Mutating a helical minibinder against a Pedobacter lipocalin-like protein

The starting design is a 67-residue minibinder that lays two helices against a lipocalin-like protein from Pedobacter. All structures and effects on binding described here are computed rather than measured.

Target sequence: MKIKLLSGALLLWLATGIAGCKKDNPNTLIVKLSGKWQVLKIETKTFNASGAVVTDNTVNYGVSDYLDFKNNESSDLEVSLAGTRQVGNYVVFLGTAFNLSLPSKLLACNAEVINDNTLQFTGTIDGSSPRTTETWFLKR

Starting design: MSEIEKEIEKLEGAVEFLFKQAGKVYRRILELEAQGLDSESHKRWYNPFLDEIKELLKEIAELEAQQ

Here is the predicted structure of the unmutated complex.
């Protein structure tokens, strides 16, 4: 898949236009996600072709287990679960959608609960067969 | 400020936000390809950002025509 030529010209035009007219960021999801969260548990489900749950497994985590949405230009993502640390990145869409890129997996996520101290999201593992989701329960 | 001007400013903010997100994905694609790694998942992430930006720019133009 090639990046469209129009997209390059569009990005150039946006850079010149947007730079002259700065406004408040309208998407609060990236602000709410930002920072470090303790992972409480992750519920993993697999689904059959009809959409019914086939497996449903929950793993509990402790105070050393975290997901950290770095507030930097690279949108770095750091996760540590059961002593295994991974570094990746994240991107945020409008609304409730965001994606996580880790060495082990790519997650297409939607926030279900998000406030200052609580985060719950469900992500679909990109390319999974059977379709596999993870629901993450976090606090801070 | 008019209601139309407020909506235009909101949409311009959204365009700026999406442009920054698309840029992060674009840099990741380049990094993966430089390492000889698969970049197809990230290319799938990139194109929807561009499509959404294009739709927002169209909406801005329509609102500007109402002024």
């Amino acid at each position: 898949m090639k990046i469209k030529l129009l997209s390059g010209a569009l990005l150039l035009w946006l850079a010149t236009g947007i730079a002259g007219c700065k406004k408040d960021n309208p998407n609060t999801l990236i602000v709410k996600l930002s920072g470090k969260w303790q992972v409480l548990k992750i519920e993993t489900k697999t689904f059959n072709a009809s959409g019914a749950v086939v497996t449903d497994n929950t793993v509990n985590y402790g105070v050393s287990d975290y997901l950290d949405f770095k507030n930097n230009e690279s949108s770095d993502l750091e996760v540590s679960l059961a002593g295994t640390r991974q570094v990746g990145n994240y991107v945020v869409f409008l609304g409730t959608a965001f994606n996580l890129s880790l060495p082990s997996k790519l997650l297409a996520c939607n926030a279900e609960v998000i406030n200052d101290n609580t985060l719950q999201f469900t992500g679909t593992i990109d390319g999974s067969s059977p379709r596999t989701t993870e629901t993450w329960f976090l606090k801070r | 400020m008019s209601e139309i001007e407020k909506e235009i400013e909101k949409l311009e903010g959204a365009v700026e936000f999406l442009f920054k997100q698309a840029g992060k994905v674009y840099r990741r694609i380049l990094e993966l390809e430089a390492q000889g790694l698969d970049s197809e998942s990230h290319k799938r992430w990139y194109n929807p950002f561009l499509d959404e930006i294009k739709e927002l720019l169209k909406e801005i133009a329509e609102l500007e025509a109402q002024q």

Binder Ala14, Phe17, Leu18, Val25 and Phe49 gather around a hydrophobic stretch of the target from Val91 to Leu94, and binder Gln21 hydrogen bonds to the backbone of target Val92. Nearby, binder Trp45 lies across the target's strands, while binder Ser41 and Arg44 engage target Asp126. Binder Val15, Phe19, Tyr26, Tyr46 and Leu57 meet the target's N-terminal helical region. Each step mutates the best design so far, and its mutations are kept only if it ranks better.

Step 1 introduces Arg28Glu/Ile29Met/Glu52Asp, and predicted affinity falls sharply. Binder Arg28 and Ile29 originally only graze target Asn89 and Ile3, respectively, while Glu52 rests against target Leu94. The variant cannot be placed reliably on the target. The charge reversal or the shorter reach of aspartate might contribute, but the three effects cannot be separated.

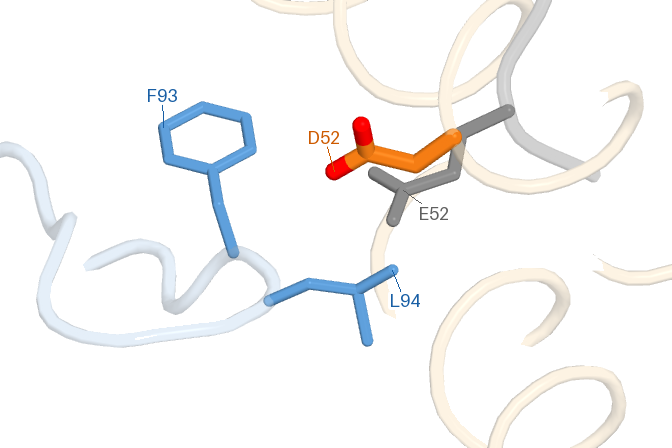
Glu52Asp beside target Phe93 and Leu94, with the old side chain gray, the new one orange and target residues blue. Here and below, any dashes link polar atoms that lie close in one sampled model; the discussion ignores those that don't recur across predictions.

Step 2, Lys43Glu, ranks about the same as the start. The lysine brushes target Met1, whereas the glutamate lies against target Ile3. Charge seems to matter little at this position.

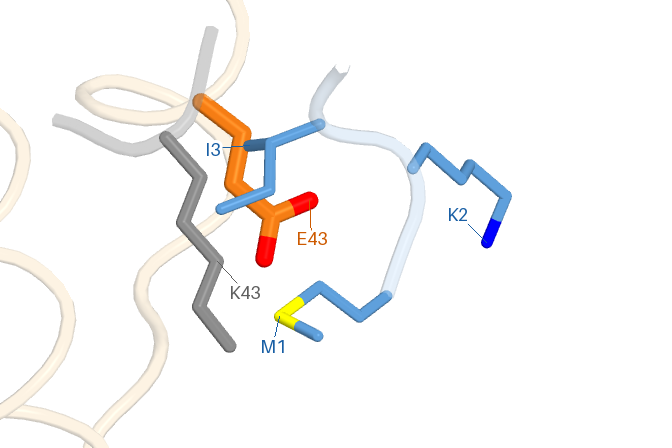
Lys43Glu with target Met1, Lys2 and Ile3.

In step 3, Phe19Ala leaves computed binding essentially unchanged. The binder's ring covers target Leu11 and Leu14, which alanine hardly reaches. Elsewhere, binder Glu40 and Trp45 gain contacts with target Met1 and Leu100, and binder Glu52 leaves target Leu94. Either the ring contributes little or these adjustments offset its loss.

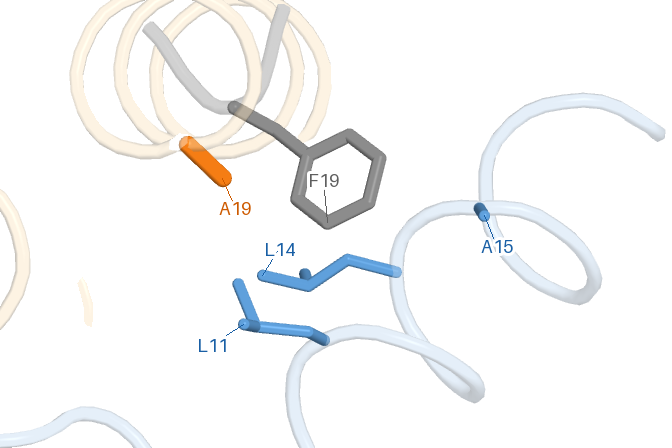
Phe19Ala with target Leu11, Leu14 and Ala15.

Step 4, Gln21Val/Ser41Trp/His42Gln, is predicted to weaken binding greatly, and no dependable binding mode emerges. Valine cannot reproduce the hydrogen bond from binder Gln21 to target Val92, and bulky tryptophan replaces the serine that bonds to target Asp126. Binder His42 has only glancing contact with target Ser101 and Leu106 to lose. The hydrogen bonds are plausible causes, though neither is tested alone.

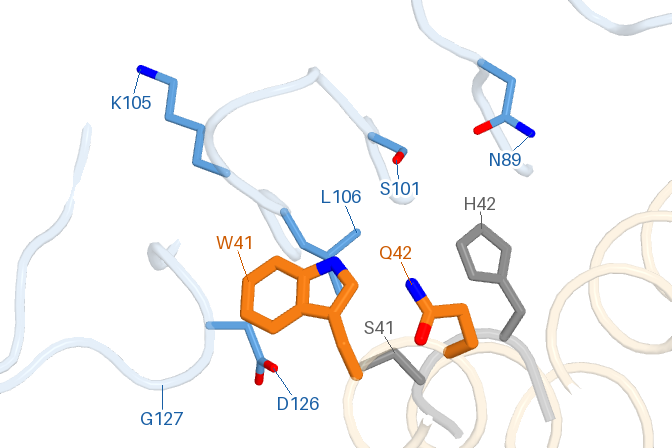
Ser41Trp and His42Gln near target Ser101, Leu106 and Asp126.

With Leu57Phe in step 5, predicted affinity holds steady. Both side chains sit against target Leu10, so the larger ring appears to offer nothing beyond the hydrophobic contact that leucine supplies.

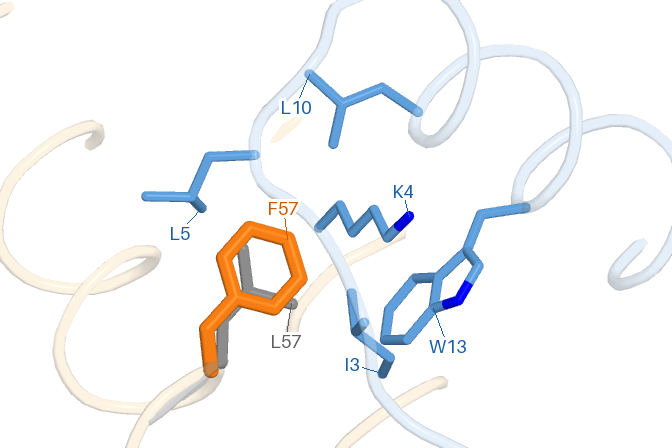
Leu57Phe near target Leu10 and Trp13, with the old binder laid onto the new pose.

Step 6 makes Arg28Lys, and the ranking hardly moves. Lysine retains the positive charge and the faint contact with target Asn89, and also skims target Ser101. Binder Glu52 again parts from target Leu94, which suggests that this contact is dispensable.

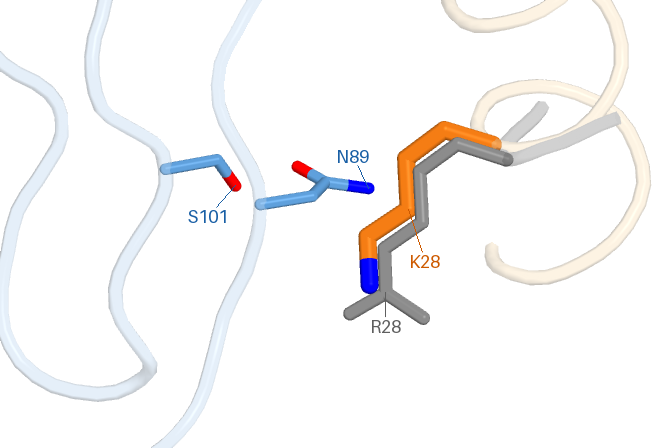
Arg28Lys with target Asn89 and Ser101.

Step 7, Leu18Phe/Gln21Tyr/Leu57Ala, ranks far worse. In the starting design, these binder positions touch target Leu94, bond to the backbone of target Val92 and contact target Leu10, respectively. The variant's placement is uncertain. Two new rings may crowd the target around Val92 and Leu94, while alanine gives up hydrophobic surface.

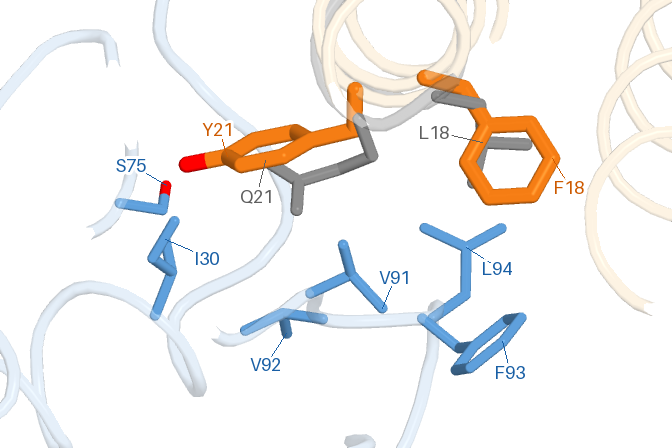
Gln21Tyr and Leu18Phe near target Val91 to Leu94, with the variant laid onto the earlier pose.

For Phe19Pro/Glu52Pro/Ile53Leu in step 8, computed binding goes down steeply. The original binder residues meet target Leu11 and Leu14, Leu94 and, marginally, Leu10. No trustworthy complex is obtained for comparison. Proline lacks the backbone amide hydrogen that a helix uses, so one in each helix may distort the binder itself.

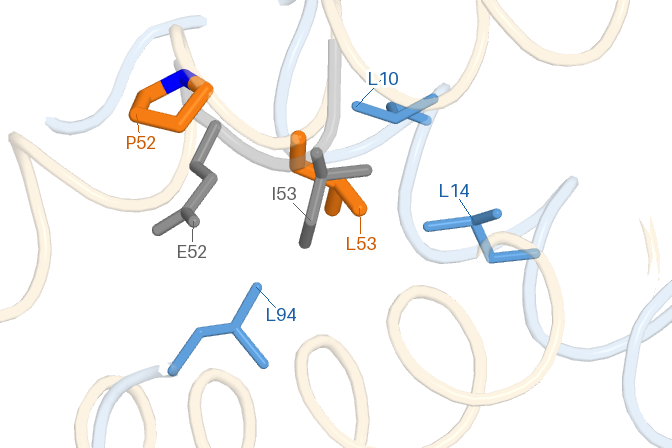
Glu52Pro and Ile53Leu near target Leu10, Leu14 and Leu94, with the variant laid onto the earlier pose.

Lys43Arg, in step 9, makes no clear difference to predicted affinity. The binder shifts, and arginine finds no lasting partner to replace lysine's slight contact with target Met1. As in step 2, the position looks permissive.

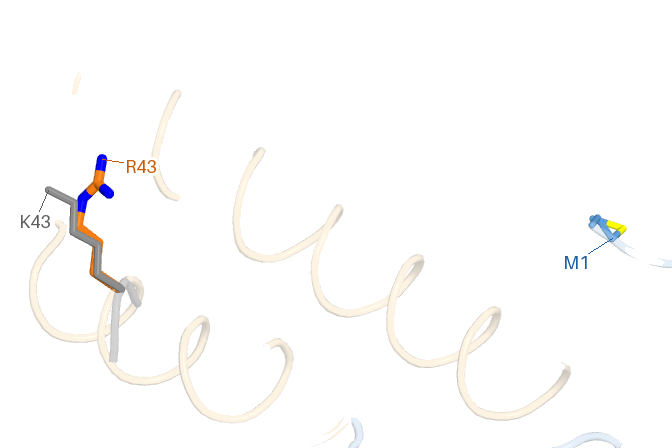
Lys43Arg with target Met1.

Step 10 combines Glu16Phe/Phe17Ile/Leu18Met and is predicted to weaken binding. Beforehand, binder Phe17 nestles among target Asn27, Ile30, Val92 and Leu94, flanked by Glu16 on target Ile18 and Leu18 on target Leu94. The smaller, branched isoleucine may fill the ring's site poorly, but the new arrangement is too uncertain to single out a cause.

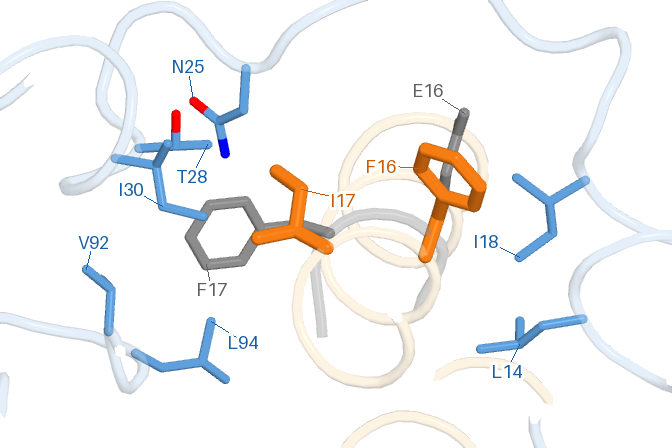
Phe17Ile and Glu16Phe near target Ile18, Ile30, Val92 and Leu94.

In step 11, Leu57Tyr ranks level with the start. The binder changes position, tyrosine fails to keep leucine's contact with target Leu10, and binder Tyr26 separates from target Ile3. These contacts with the target's N-terminal region apparently count for little.

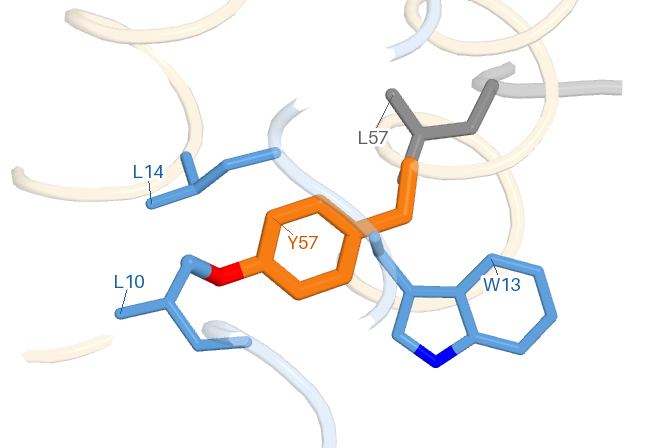
Leu57Tyr with target Leu10, Trp13 and Leu14.

Step 12 brings Glu16Arg/Phe17Trp/Tyr46Arg, and predicted affinity falls a long way, with no well-defined complex. The mutations reverse a charge beside target Ile18, enlarge the ring next to target Ile30 and Val92, and put a charge where tyrosine meets target Ile3. Crowding at binder position 17 is one possible explanation. The starting design remains the best so far.

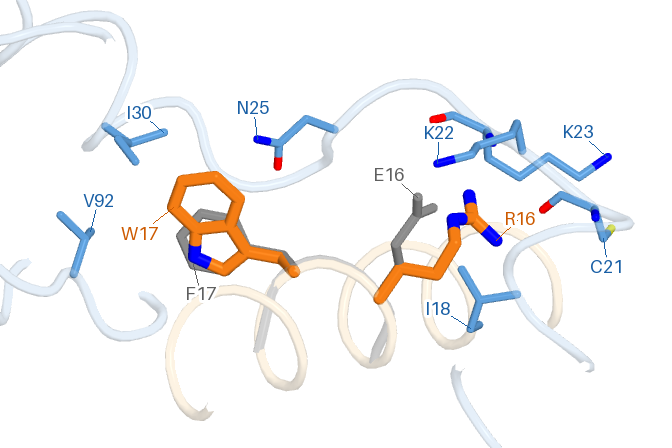
Phe17Trp and Glu16Arg near target Ile18, Lys22, Ile30 and Val92, with the variant laid onto the earlier pose.

Step 13, Pro48Glu, is predicted to strengthen binding greatly. The proline, within the binder's second helix, has no consistent target contact, whereas glutamate lies against target Phe93. Binder Lys43 and Arg44 also gain contacts with target Ile3 and Met1, and binder Asn47 hydrogen bonds to the backbone of target Lys2. Removing proline may let the helix settle more regularly, so the benefit need not come from glutamate's charge. This becomes the best design so far.

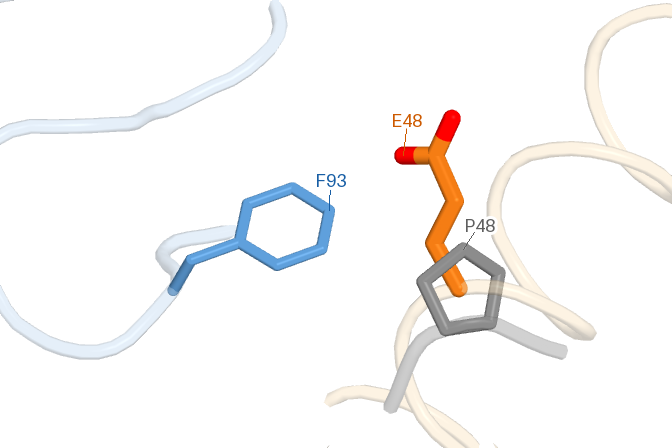
Pro48Glu with target Phe93.

Step 14 adds Val15Trp to the Glu48 design, and computed binding goes down. Valine here lightly touches target Trp13 and Leu14, but tryptophan holds no stable contact. Binder Glu12, Tyr26 and Asp51 also lose target Trp13, Ile3 and Lys4, respectively. The large ring may displace the target's helical region instead of fitting against it.

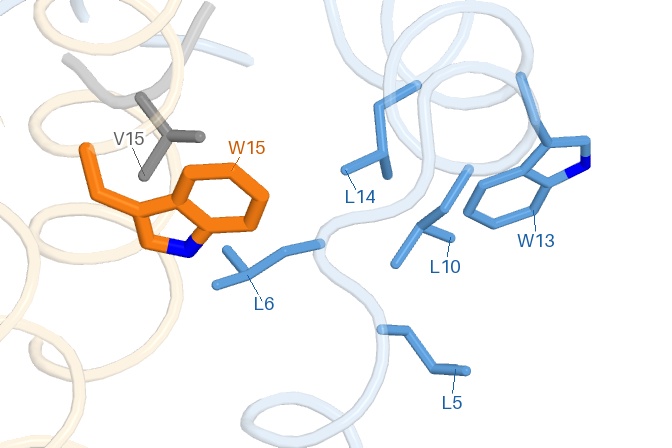
Val15Trp near target Leu10, Trp13 and Leu14.

In step 15, Trp45Gln ranks far worse. Tryptophan spans target Asn99, Ser101 and Leu106, while glutamine reaches target Val91 and Asn99. Binder Ile53 gains target Leu10, and binder Leu50 loses target Leu5. This single mutation shows that the prediction depends on Trp45, probably because a narrow polar side chain cannot cover the strands as the broad indole does.

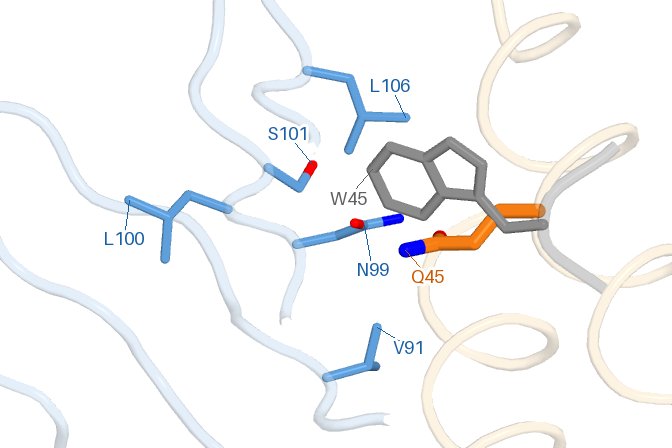
Trp45Gln near target Val91, Asn99, Ser101 and Leu106.

Step 16 repeats Phe19Ala, now alongside Glu48, and predicted affinity stays about the same. Alanine keeps target Leu14 but gives up target Leu6 and Leu11, and binder Glu12 and Leu50 lose target Trp13 and Leu5. The ring appears dispensable in both backgrounds.

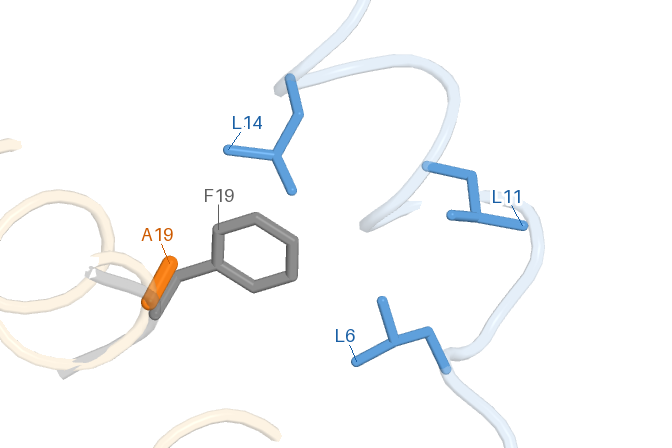
Phe19Ala with target Leu6, Leu11 and Leu14.

With Lys24Leu/Leu37Gln/Lys43Glu in step 17, predicted affinity rises. Binder Lys24 hydrogen bonds to target Ser75, whereas leucine settles against target Ser74 and Val91. Binder position 37, in the loop, has no persistent target contact before or after. Glu43 keeps target Ile3 but releases Met1, binder Glu40 loses its bond to the backbone of that methionine, and binder Phe19 leaves target Leu6 and Leu11. Added hydrophobic cover on target Val91 is a likely source of the gain, since Lys43Glu is neutral in step 2, but Lys24Leu is not isolated. All three mutations are carried forward.

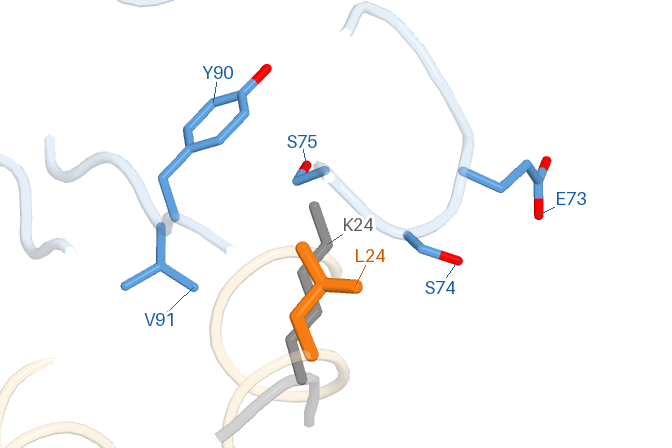
Lys24Leu near target Ser74, Ser75 and Val91.

Step 18, Phe49Tyr, sends computed binding far down. Both rings contact target Val91, Val92 and Phe93. Tyrosine even adds a hydrogen bond to the backbone of target Val92, and binder Trp45 gains target Val91, so the contacts do not explain the result. Burying the hydroxyl may cost more in lost hydration than its bond returns.

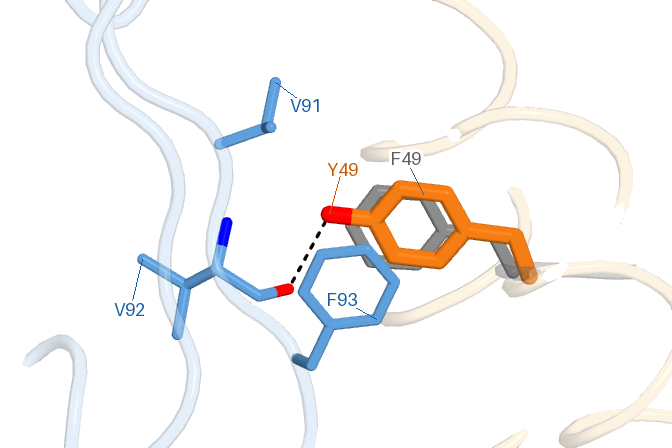
Phe49Tyr with target Val91, Val92 and Phe93.

In step 19, Tyr46Arg ranks on a par with the best design so far and is not kept. Arginine finds no regular partner in place of tyrosine's contact with target Ile3. As the binder shifts, its Ile29 and Glu43 also leave target Ile3, and its Leu57 leaves target Trp13. Contacts with the N-terminal region again seem to be lost cheaply.

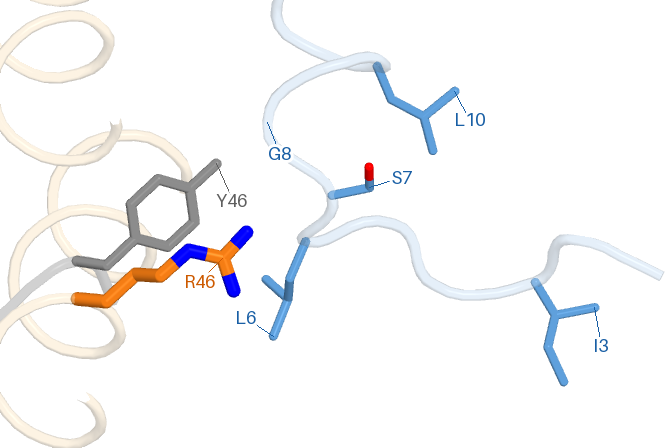
Tyr46Arg near target Ile3, Leu6 and Leu10.

The best design overall comes from step 17 and carries Lys24Leu/Leu37Gln/Lys43Glu/Pro48Glu. It ranks far better than the start, and its interface is predicted with confidence.

Final design: MSEIEKEIEKLEGAVEFLFKQAGLVYRRILELEAQGQDSESHERWYNEFLDEIKELLKEIAELEAQQ

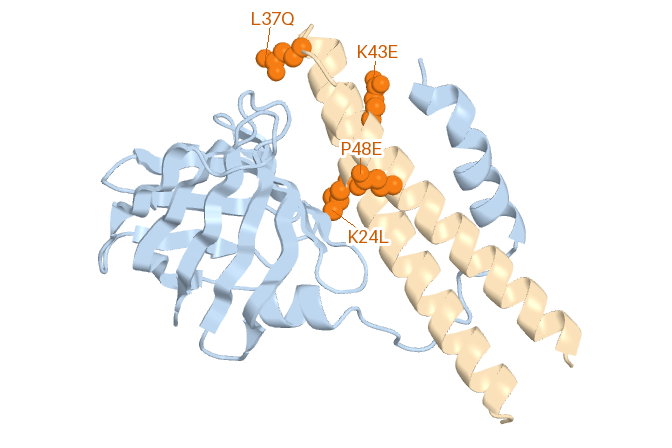
The final complex, with the target pale blue, the binder pale orange and side chains that differ from the start as orange spheres.

The predictions favor a binder that covers target Val91 to Leu94 and the neighboring strands with well-fitted hydrophobic side chains. Single mutations give the firmest evidence: tryptophan over glutamine at binder position 45, phenylalanine over tyrosine at 49, and glutamate over proline at 48. Combined mutations and the modelled contacts more tentatively support binder Phe17 and Leu18 around target Leu94, and binder Leu24 on target Val91. They also support polar partners at specific sites, with binder Gln21 for the backbone of target Val92, and binder Ser41 and Arg44 for target Asp126.

Binder positions 19, 43, 46 and 57, which face the target's N-terminal region, tolerate the single substitutions tried. The predictions argue against proline within the helices, tryptophan's bulk at binder position 15, and an added hydroxyl at 49, even when it gains a hydrogen bond.